Biochemist: What surface does this 67-residue minibinder cover on its target, a Knr4/Smi1-like domain-containing protein from Methylobacterium? Here are the sequences.

Target: MWDKVFEELAPGFVPDAAALDRAAEALGFALPASYRDFCRSCGVGLAGGQFRVAVPAPFEACDLVSQAALIAHSVGAAVAMLEDGAEPHRFDVEGGDAGIVERACFFGTGEDGSFLFWDVTGTDGEYDVWLLAPDLETVRFGGESLDDFFTRVTAPSAALVLGPGSEPLPARFEGVTEVTLARAAQAES

Starting binder: MLFERIKEPFGFLRFRNSKGDVVEVPDSFLHLFKMFDPENLKKLLFEVFNFKADFSDEDIDEIQKEL

Predicted starting complex, target first:
């Protein structure tokens, strides 16, 4: 699957099944099959030169549960500041309901300041992927699964997800190895 | 204030004040710092990144210019 999405795929650190199970328990929902496959085939790294999908790991900067909490907290604080003394903040959700961001489970970041989140309402083993643009207002549908998302953002129609004027991302995954992560984790402690 | 840009394994900006306090902000969150005036930037740094650093108004201005 993922070798068909990324033409150049150098895997990074891969969590074991127990780490994935602990993350699902902490988040309170089942991790989608496309995400579990991503963790096994790709792992920790930079996707399309642009996105970092959080993966369970002993390093907070890439860990799924830690990053989900950090992104949610950061977005919440930023939105509260935008609302200070003025108007309620409004999300412009393209192709979905306005309340989707309140239900969001964030799982990734873009180098441009975008955030990726799941709408955890599906029952068929996958959750829709959404992109919150850096303006914290524009919300775009990203795909029906994580592999669909990366297929879309690397295809000619990528601007529908990434925004007007955007070029397709390179179909490349650049993993961060376990040795590199261990060194980074050691330096931070 | 000292600034260091770290690229590997993940991009972040490290700030060090004259007291030696260190703060690290991932690159993917830096756009939030560009959106806000100095007072809201101080709140964001304190509330989200749990900064214990004693950053002056000049330090905040330097952070915003670095971004």

Structural biologist: It covers a largely nonpolar stretch of target helix, from Leu70 to Leu82, and the neighbouring strands and loops around Phe115 and Leu136. A binder loop also reaches a patch around the target's Ala61. All the structures and effects we discuss come from computation, not experiment.

Biochemist: Hypothetically, would His31Trp make the binder worse or better?

Structural biologist: Neither, by prediction. His31, in the binder's first helix, hydrogen-bonds to the backbone of target Gly113 and touches Phe115 and Pro134. Tryptophan only brushes Gly113, so those interactions seem dispensable. We keep histidine.

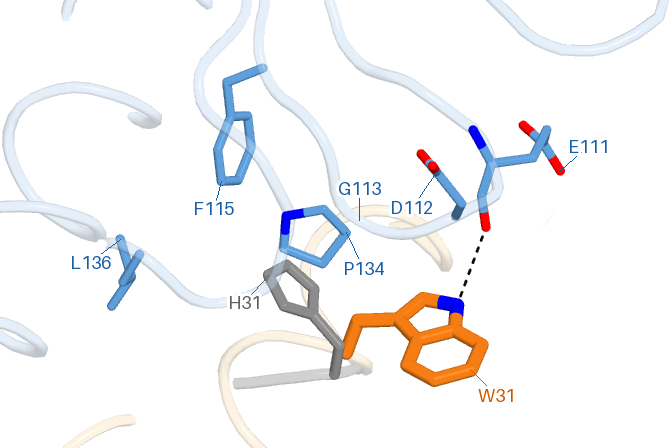
His31Trp near target Gly113, Phe115 and Pro134, with the old side chain gray, the new one orange and target residues blue. These views use one predicted model apiece and draw its polar contacts as dashes; the discussion ignores those that don't recur across predictions.

Biochemist: Is the Leu32Glu mutant a poorer binder than the starting design?

Structural biologist: Yes, it is predicted to be poorer. Leu32, in the same helix, rests against target Leu136. With glutamate the complex cannot be modelled confidently, perhaps because a charge is costly in such greasy surroundings.

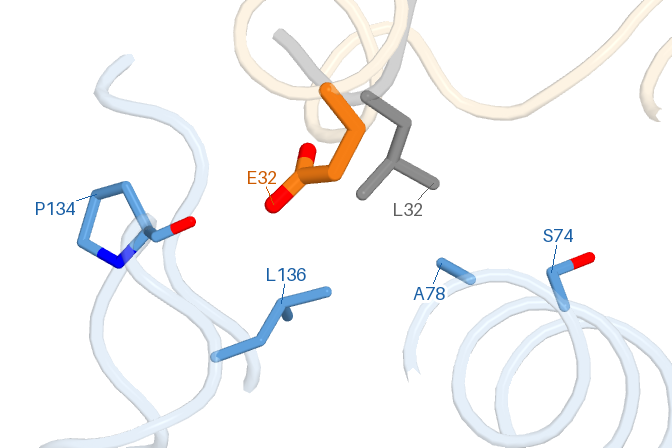
Leu32Glu with target Ala78, Pro134 and Leu136.

Biochemist: How would you categorise Phe49His?

Structural biologist: As affinity-neutral in the model. Phe49, in the binder's second helix, touches target Leu70, while histidine finds no lasting partner. That contact apparently matters little, and the starting design stands.

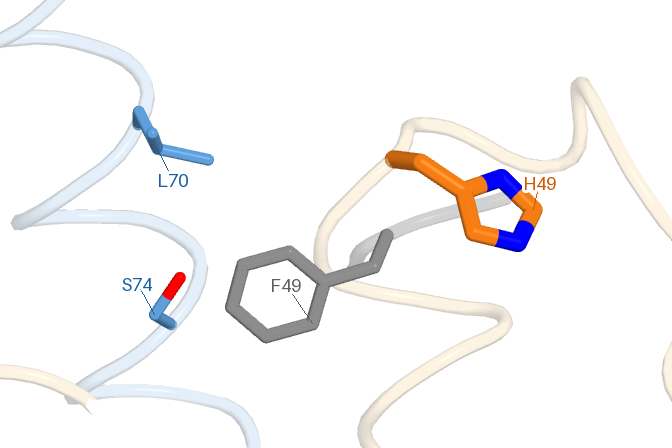
Phe49His with target Leu70 and Ser74.

Biochemist: What does Val48Phe, next door, do to binding?

Structural biologist: It leaves predicted binding about unchanged. Valine meets target Ser74, whereas the ring lies against Leu70 and His73. Some contacts appear elsewhere, but binder Leu44 loses target Met81, so gains and losses may cancel. Valine stays.

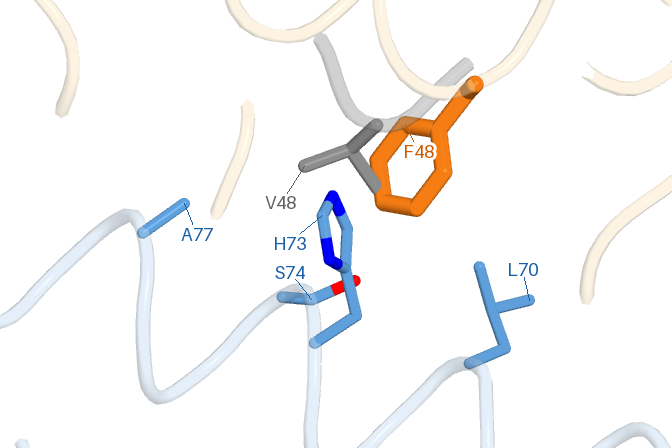
Val48Phe with target Leu70, His73 and Ser74.

Biochemist: Would His31Leu weaken or strengthen binding?

Structural biologist: Neither is expected. Leucine cannot make histidine's side-chain hydrogen bond and only grazes target Asp112 and Pro134. As with tryptophan, the position looks tolerant, and we retain the original.

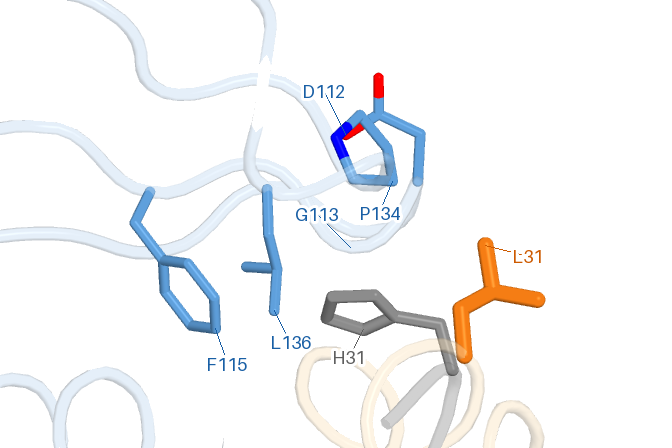
His31Leu with target Asp112, Gly113 and Pro134.

Biochemist: Is Val48Ile a poorer binder than the starting design?

Structural biologist: No, it is predicted to be far better, and becomes the best design so far. Isoleucine keeps valine's contact with target Ser74. Elsewhere, binder Phe12 gains target Ala61, binder Pro26 gains target Thr109, and binder His31 leaves target Pro134 and hydrogen-bonds to the backbone of Glu111. One extra carbon may seat the helix more snugly where phenylalanine reaches elsewhere, though the contacts hardly explain so large a gain.

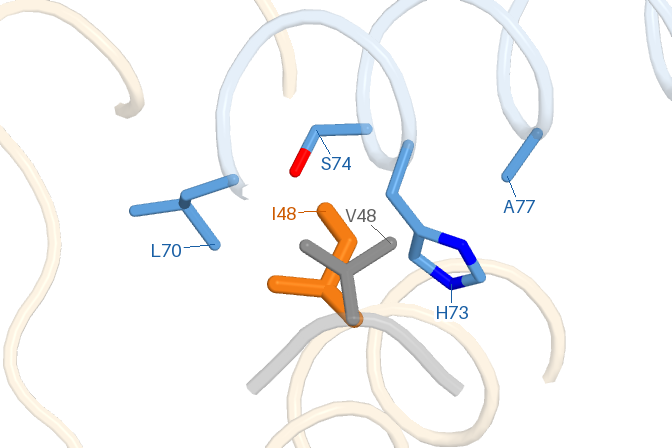
Val48Ile with target Leu70, His73, Ser74 and Ala77.

Biochemist: With Ile48 in place, how do you classify Leu44Phe?

Structural biologist: As strongly affinity-reducing, by prediction. Leu44, a turn earlier in the second helix, nestles against target Ala77, Ala78 and Met81. Phenylalanine meets Ser74 and Ala77 instead, and the binder's distant Arg14 loses its hydrogen bonds to the target backbone. The ring may be too bulky between the helices.

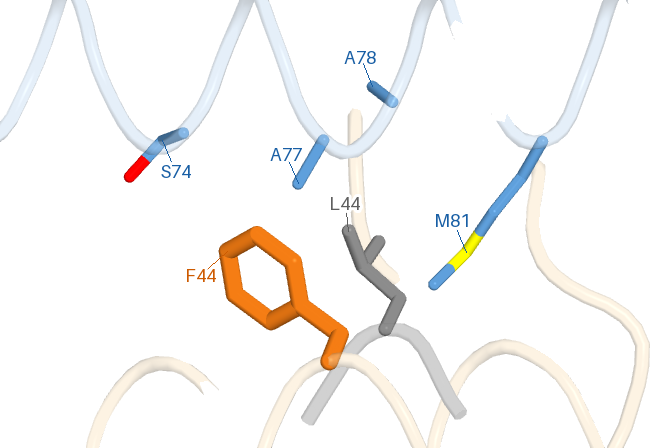
Leu44Phe with target Ser74, Ala77, Ala78 and Met81.

Biochemist: Explain what Phe12Arg does.

Structural biologist: It enhances predicted binding. On the binder's second strand, Phe12 touches target Ala61, while arginine forms a salt bridge with target Glu188. Binder Arg14 joins that bridge, giving up its hydrogen bonds to the target backbone. The added positive charge plausibly suits this acidic spot, which binder Glu24 also approaches. Val48Ile+Phe12Arg is now the best design so far.

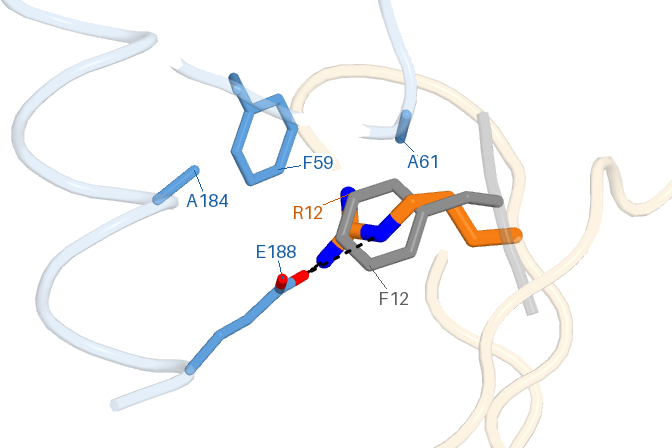
Phe12Arg with target Phe59, Ala61, Ala184 and Glu188.

Biochemist: Suppose we add Leu32Met. Worse or better?

Structural biologist: Worse, according to the model. Leucine here spans target Ala78 and Leu136. Methionine reaches Ser74, Val75, Ala78 and Phe115, but binder Phe51 loses target Ala69 and Leu70, and binder Glu47 loses target Ala77. The longer, unbranched chain may unsettle the neighbouring helix.

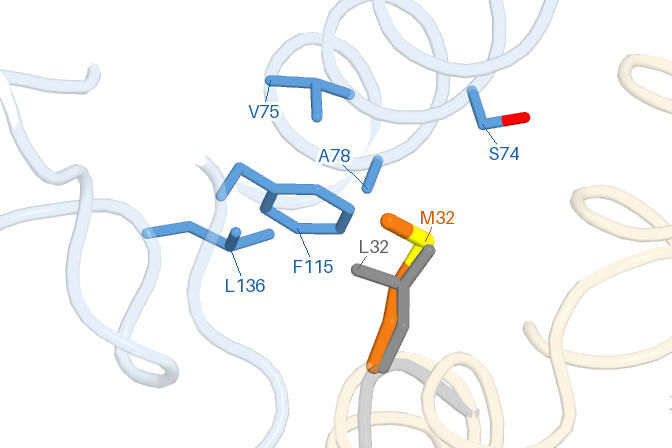
Leu32Met with target Ser74, Val75, Ala78, Phe115 and Leu136.

Biochemist: Does Phe10His bind more poorly than the best design so far?

Structural biologist: No, the two are computed to be equivalent. Phe10, in a binder loop, sits among target Arg52, Phe59, Ala61 and Cys62. Histidine loses Phe59 but adds a hydrogen bond to the backbone of Ala61, seemingly an even trade. Phenylalanine remains.

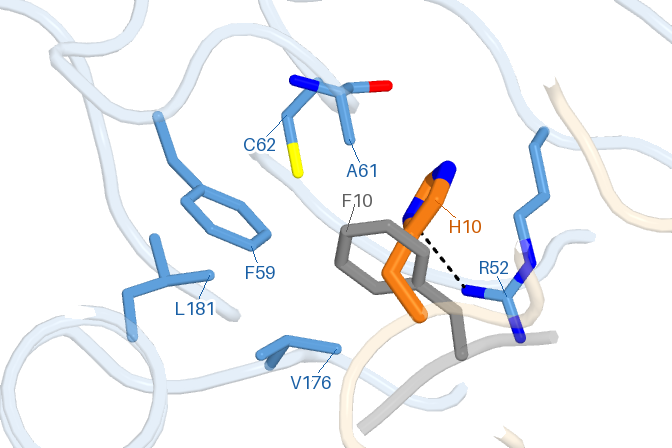
Phe10His with target Arg52, Phe59, Ala61 and Cys62.

Biochemist: Where does Leu44Phe fall now that Arg12 is present?

Structural biologist: It is again predicted to reduce affinity sharply. The ring keeps leucine's contacts with target Ala77 and Ala78 and adds Ser74, but the binder's Ser28 and His31 both lose target Glu111. In each background contacts shift well away from the ring, which suggests that it displaces the binder.

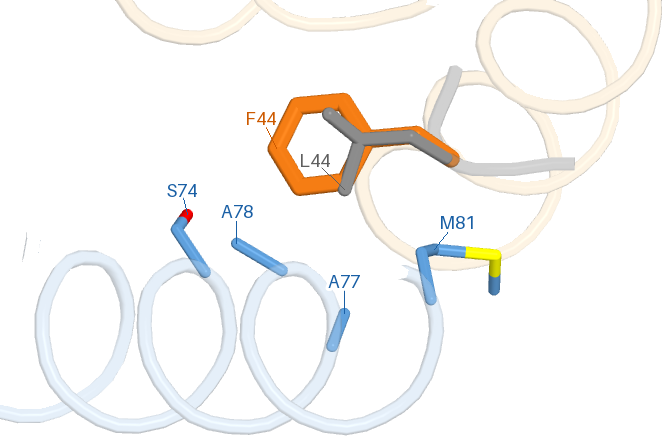
Leu44Phe with target Ser74, Ala77, Ala78 and Met81.

Biochemist: What is the effect of Ser28Asn?

Structural biologist: It is expected to impair binding. Ser28, in the first helix, lies against target Glu111. Asparagine moves to Thr109 and Gly113 and hydrogen-bonds to the backbone of Gly110 and Ser114. Those bonds apparently fail to make up for leaving Glu111 and for contacts lost by binder Met35, Glu47 and Phe51.

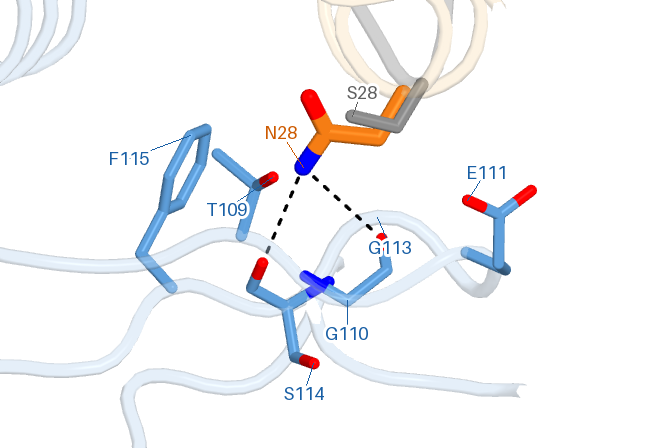
Ser28Asn with target Thr109, Gly110, Glu111, Gly113 and Ser114.

Biochemist: Would Phe36Leu help or hurt?

Structural biologist: The prediction is that it hurts. Phe36, in the loop after the binder's first helix, covers target Ala78, Met81 and Leu82. Leucine no longer reaches Ala78, so this hydrophobic patch probably needs the larger side chain.

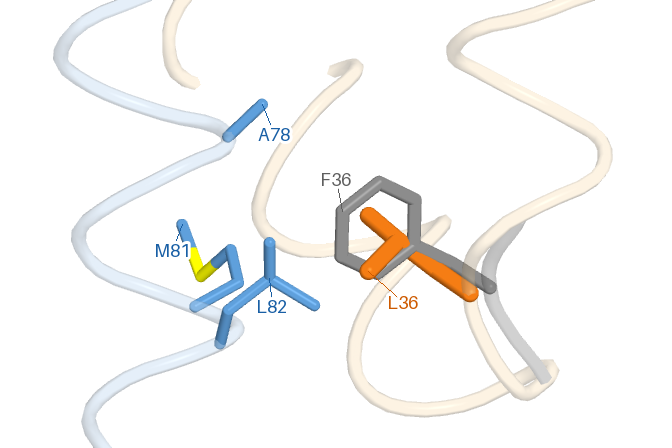
Phe36Leu with target Ala78, Met81 and Leu82.

Biochemist: Is Leu32Ile poorer than the best design so far?

Structural biologist: No, it is modelled as equivalent, and leucine stays. Isoleucine exchanges target Ala78 and Leu136 for Phe115. Set beside glutamate and methionine, this suggests that a compact, branched hydrophobic side chain matters more than its exact partner.

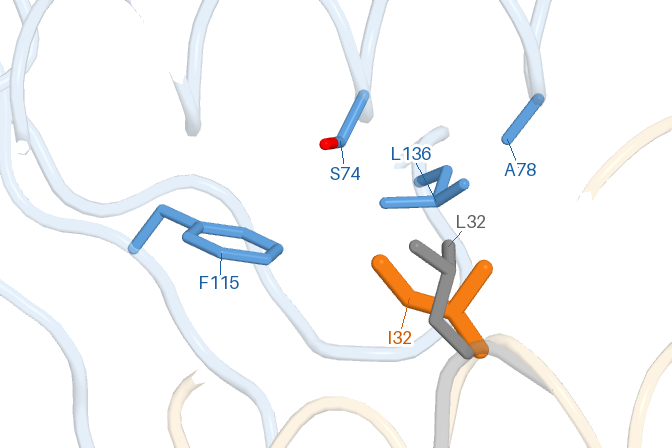
Leu32Ile with target Ala78, Phe115 and Leu136.

Biochemist: Which category fits Ser28Ala?

Structural biologist: Affinity-reducing, as computed. Like asparagine, alanine leaves target Glu111 for Thr109 and Gly113, and binder Met35 and Phe51 lose contacts. Since both a larger and a smaller residue fall short, serine's size and hydroxyl together may position this helix.

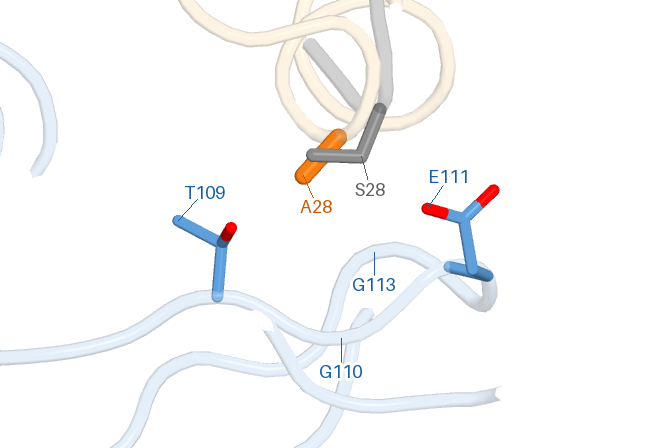
Ser28Ala with target Thr109, Glu111 and Gly113.

Biochemist: How does Glu47Asp affect binding?

Structural biologist: It greatly impairs predicted binding. Glu47, in the second helix, touches target Ala77 and hydrogen-bonds through its backbone to His73. Aspartate keeps both and adds another bond to His73, yet binder Phe51 loses target Ala69 and Leu70, and binder Met35 loses target Asp135. The shorter side chain may pull the helix out of position, but milder mutants lose these contacts too, so the size of the drop is unexplained.

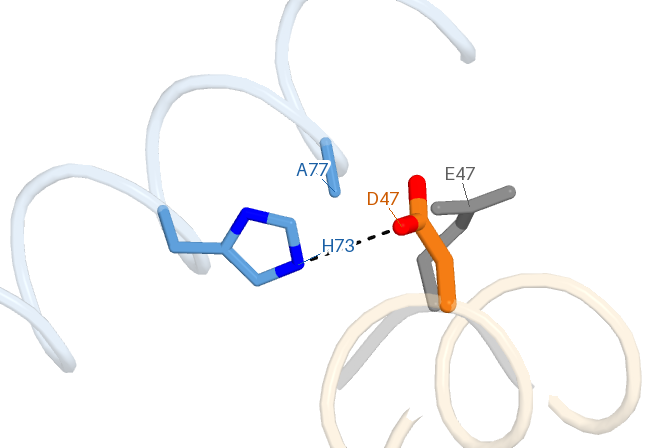
Glu47Asp with target His73 and Ala77.

Biochemist: Would Phe51Arg make binding worse or better?

Structural biologist: Far worse, by prediction. Phe51, further along the second helix, lies across target Ala69, Leu70 and His73, while arginine makes no stable contact. A flexible, charged chain presumably cannot replace a ring on this mostly nonpolar surface.

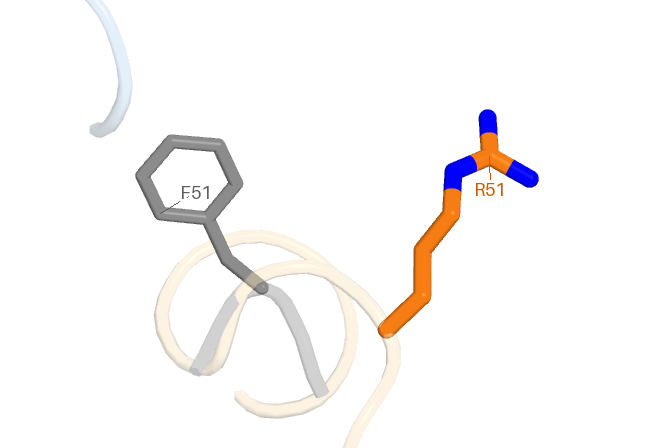
Phe51Arg, with the old binder laid onto the new pose and no target residue close enough to be drawn.

Biochemist: Which design comes out best overall?

Structural biologist: Val48Ile+Phe12Arg. It is predicted to bind far better than the starting design, with a confidently modelled interface.

Its sequence is: MLFERIKEPFGRLRFRNSKGDVVEVPDSFLHLFKMFDPENLKKLLFEIFNFKADFSDEDIDEIQKEL

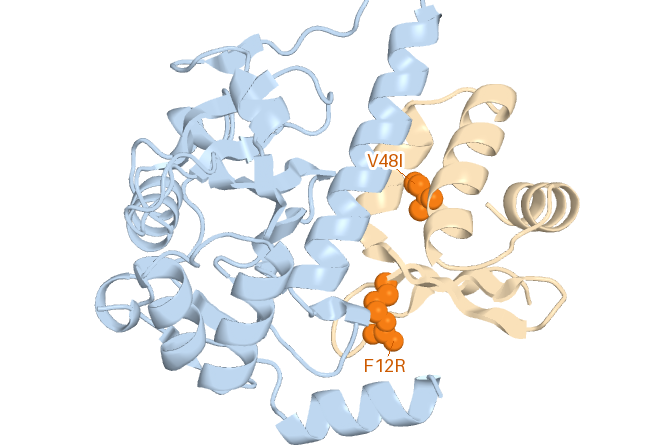
The whole final complex, with the target pale blue, the binder pale orange and the Arg12 and Ile48 side chains as orange spheres.

Biochemist: So what does this target want from a binder?

Structural biologist: The predictions favor closely fitted hydrophobic side chains along the target helix from Ala69 to Leu82. On the binder, that means isoleucine at 48, leucine at 44, phenylalanine at 36 and 51, and leucine or isoleucine at 32. They also favor arginine at 12 facing target Glu188, serine at 28 beside target Glu111, and glutamate at 47. Binder positions 10, 31 and 49 tolerate the substitutions tried.

They argue against charge at 32 or 51, methionine at 32, a ring at 44, a shorter side chain at 36 or 47, and alanine or asparagine at 28. An added hydrogen bond or contact is no guarantee of better predicted binding, especially when the rest of the interface shifts around it.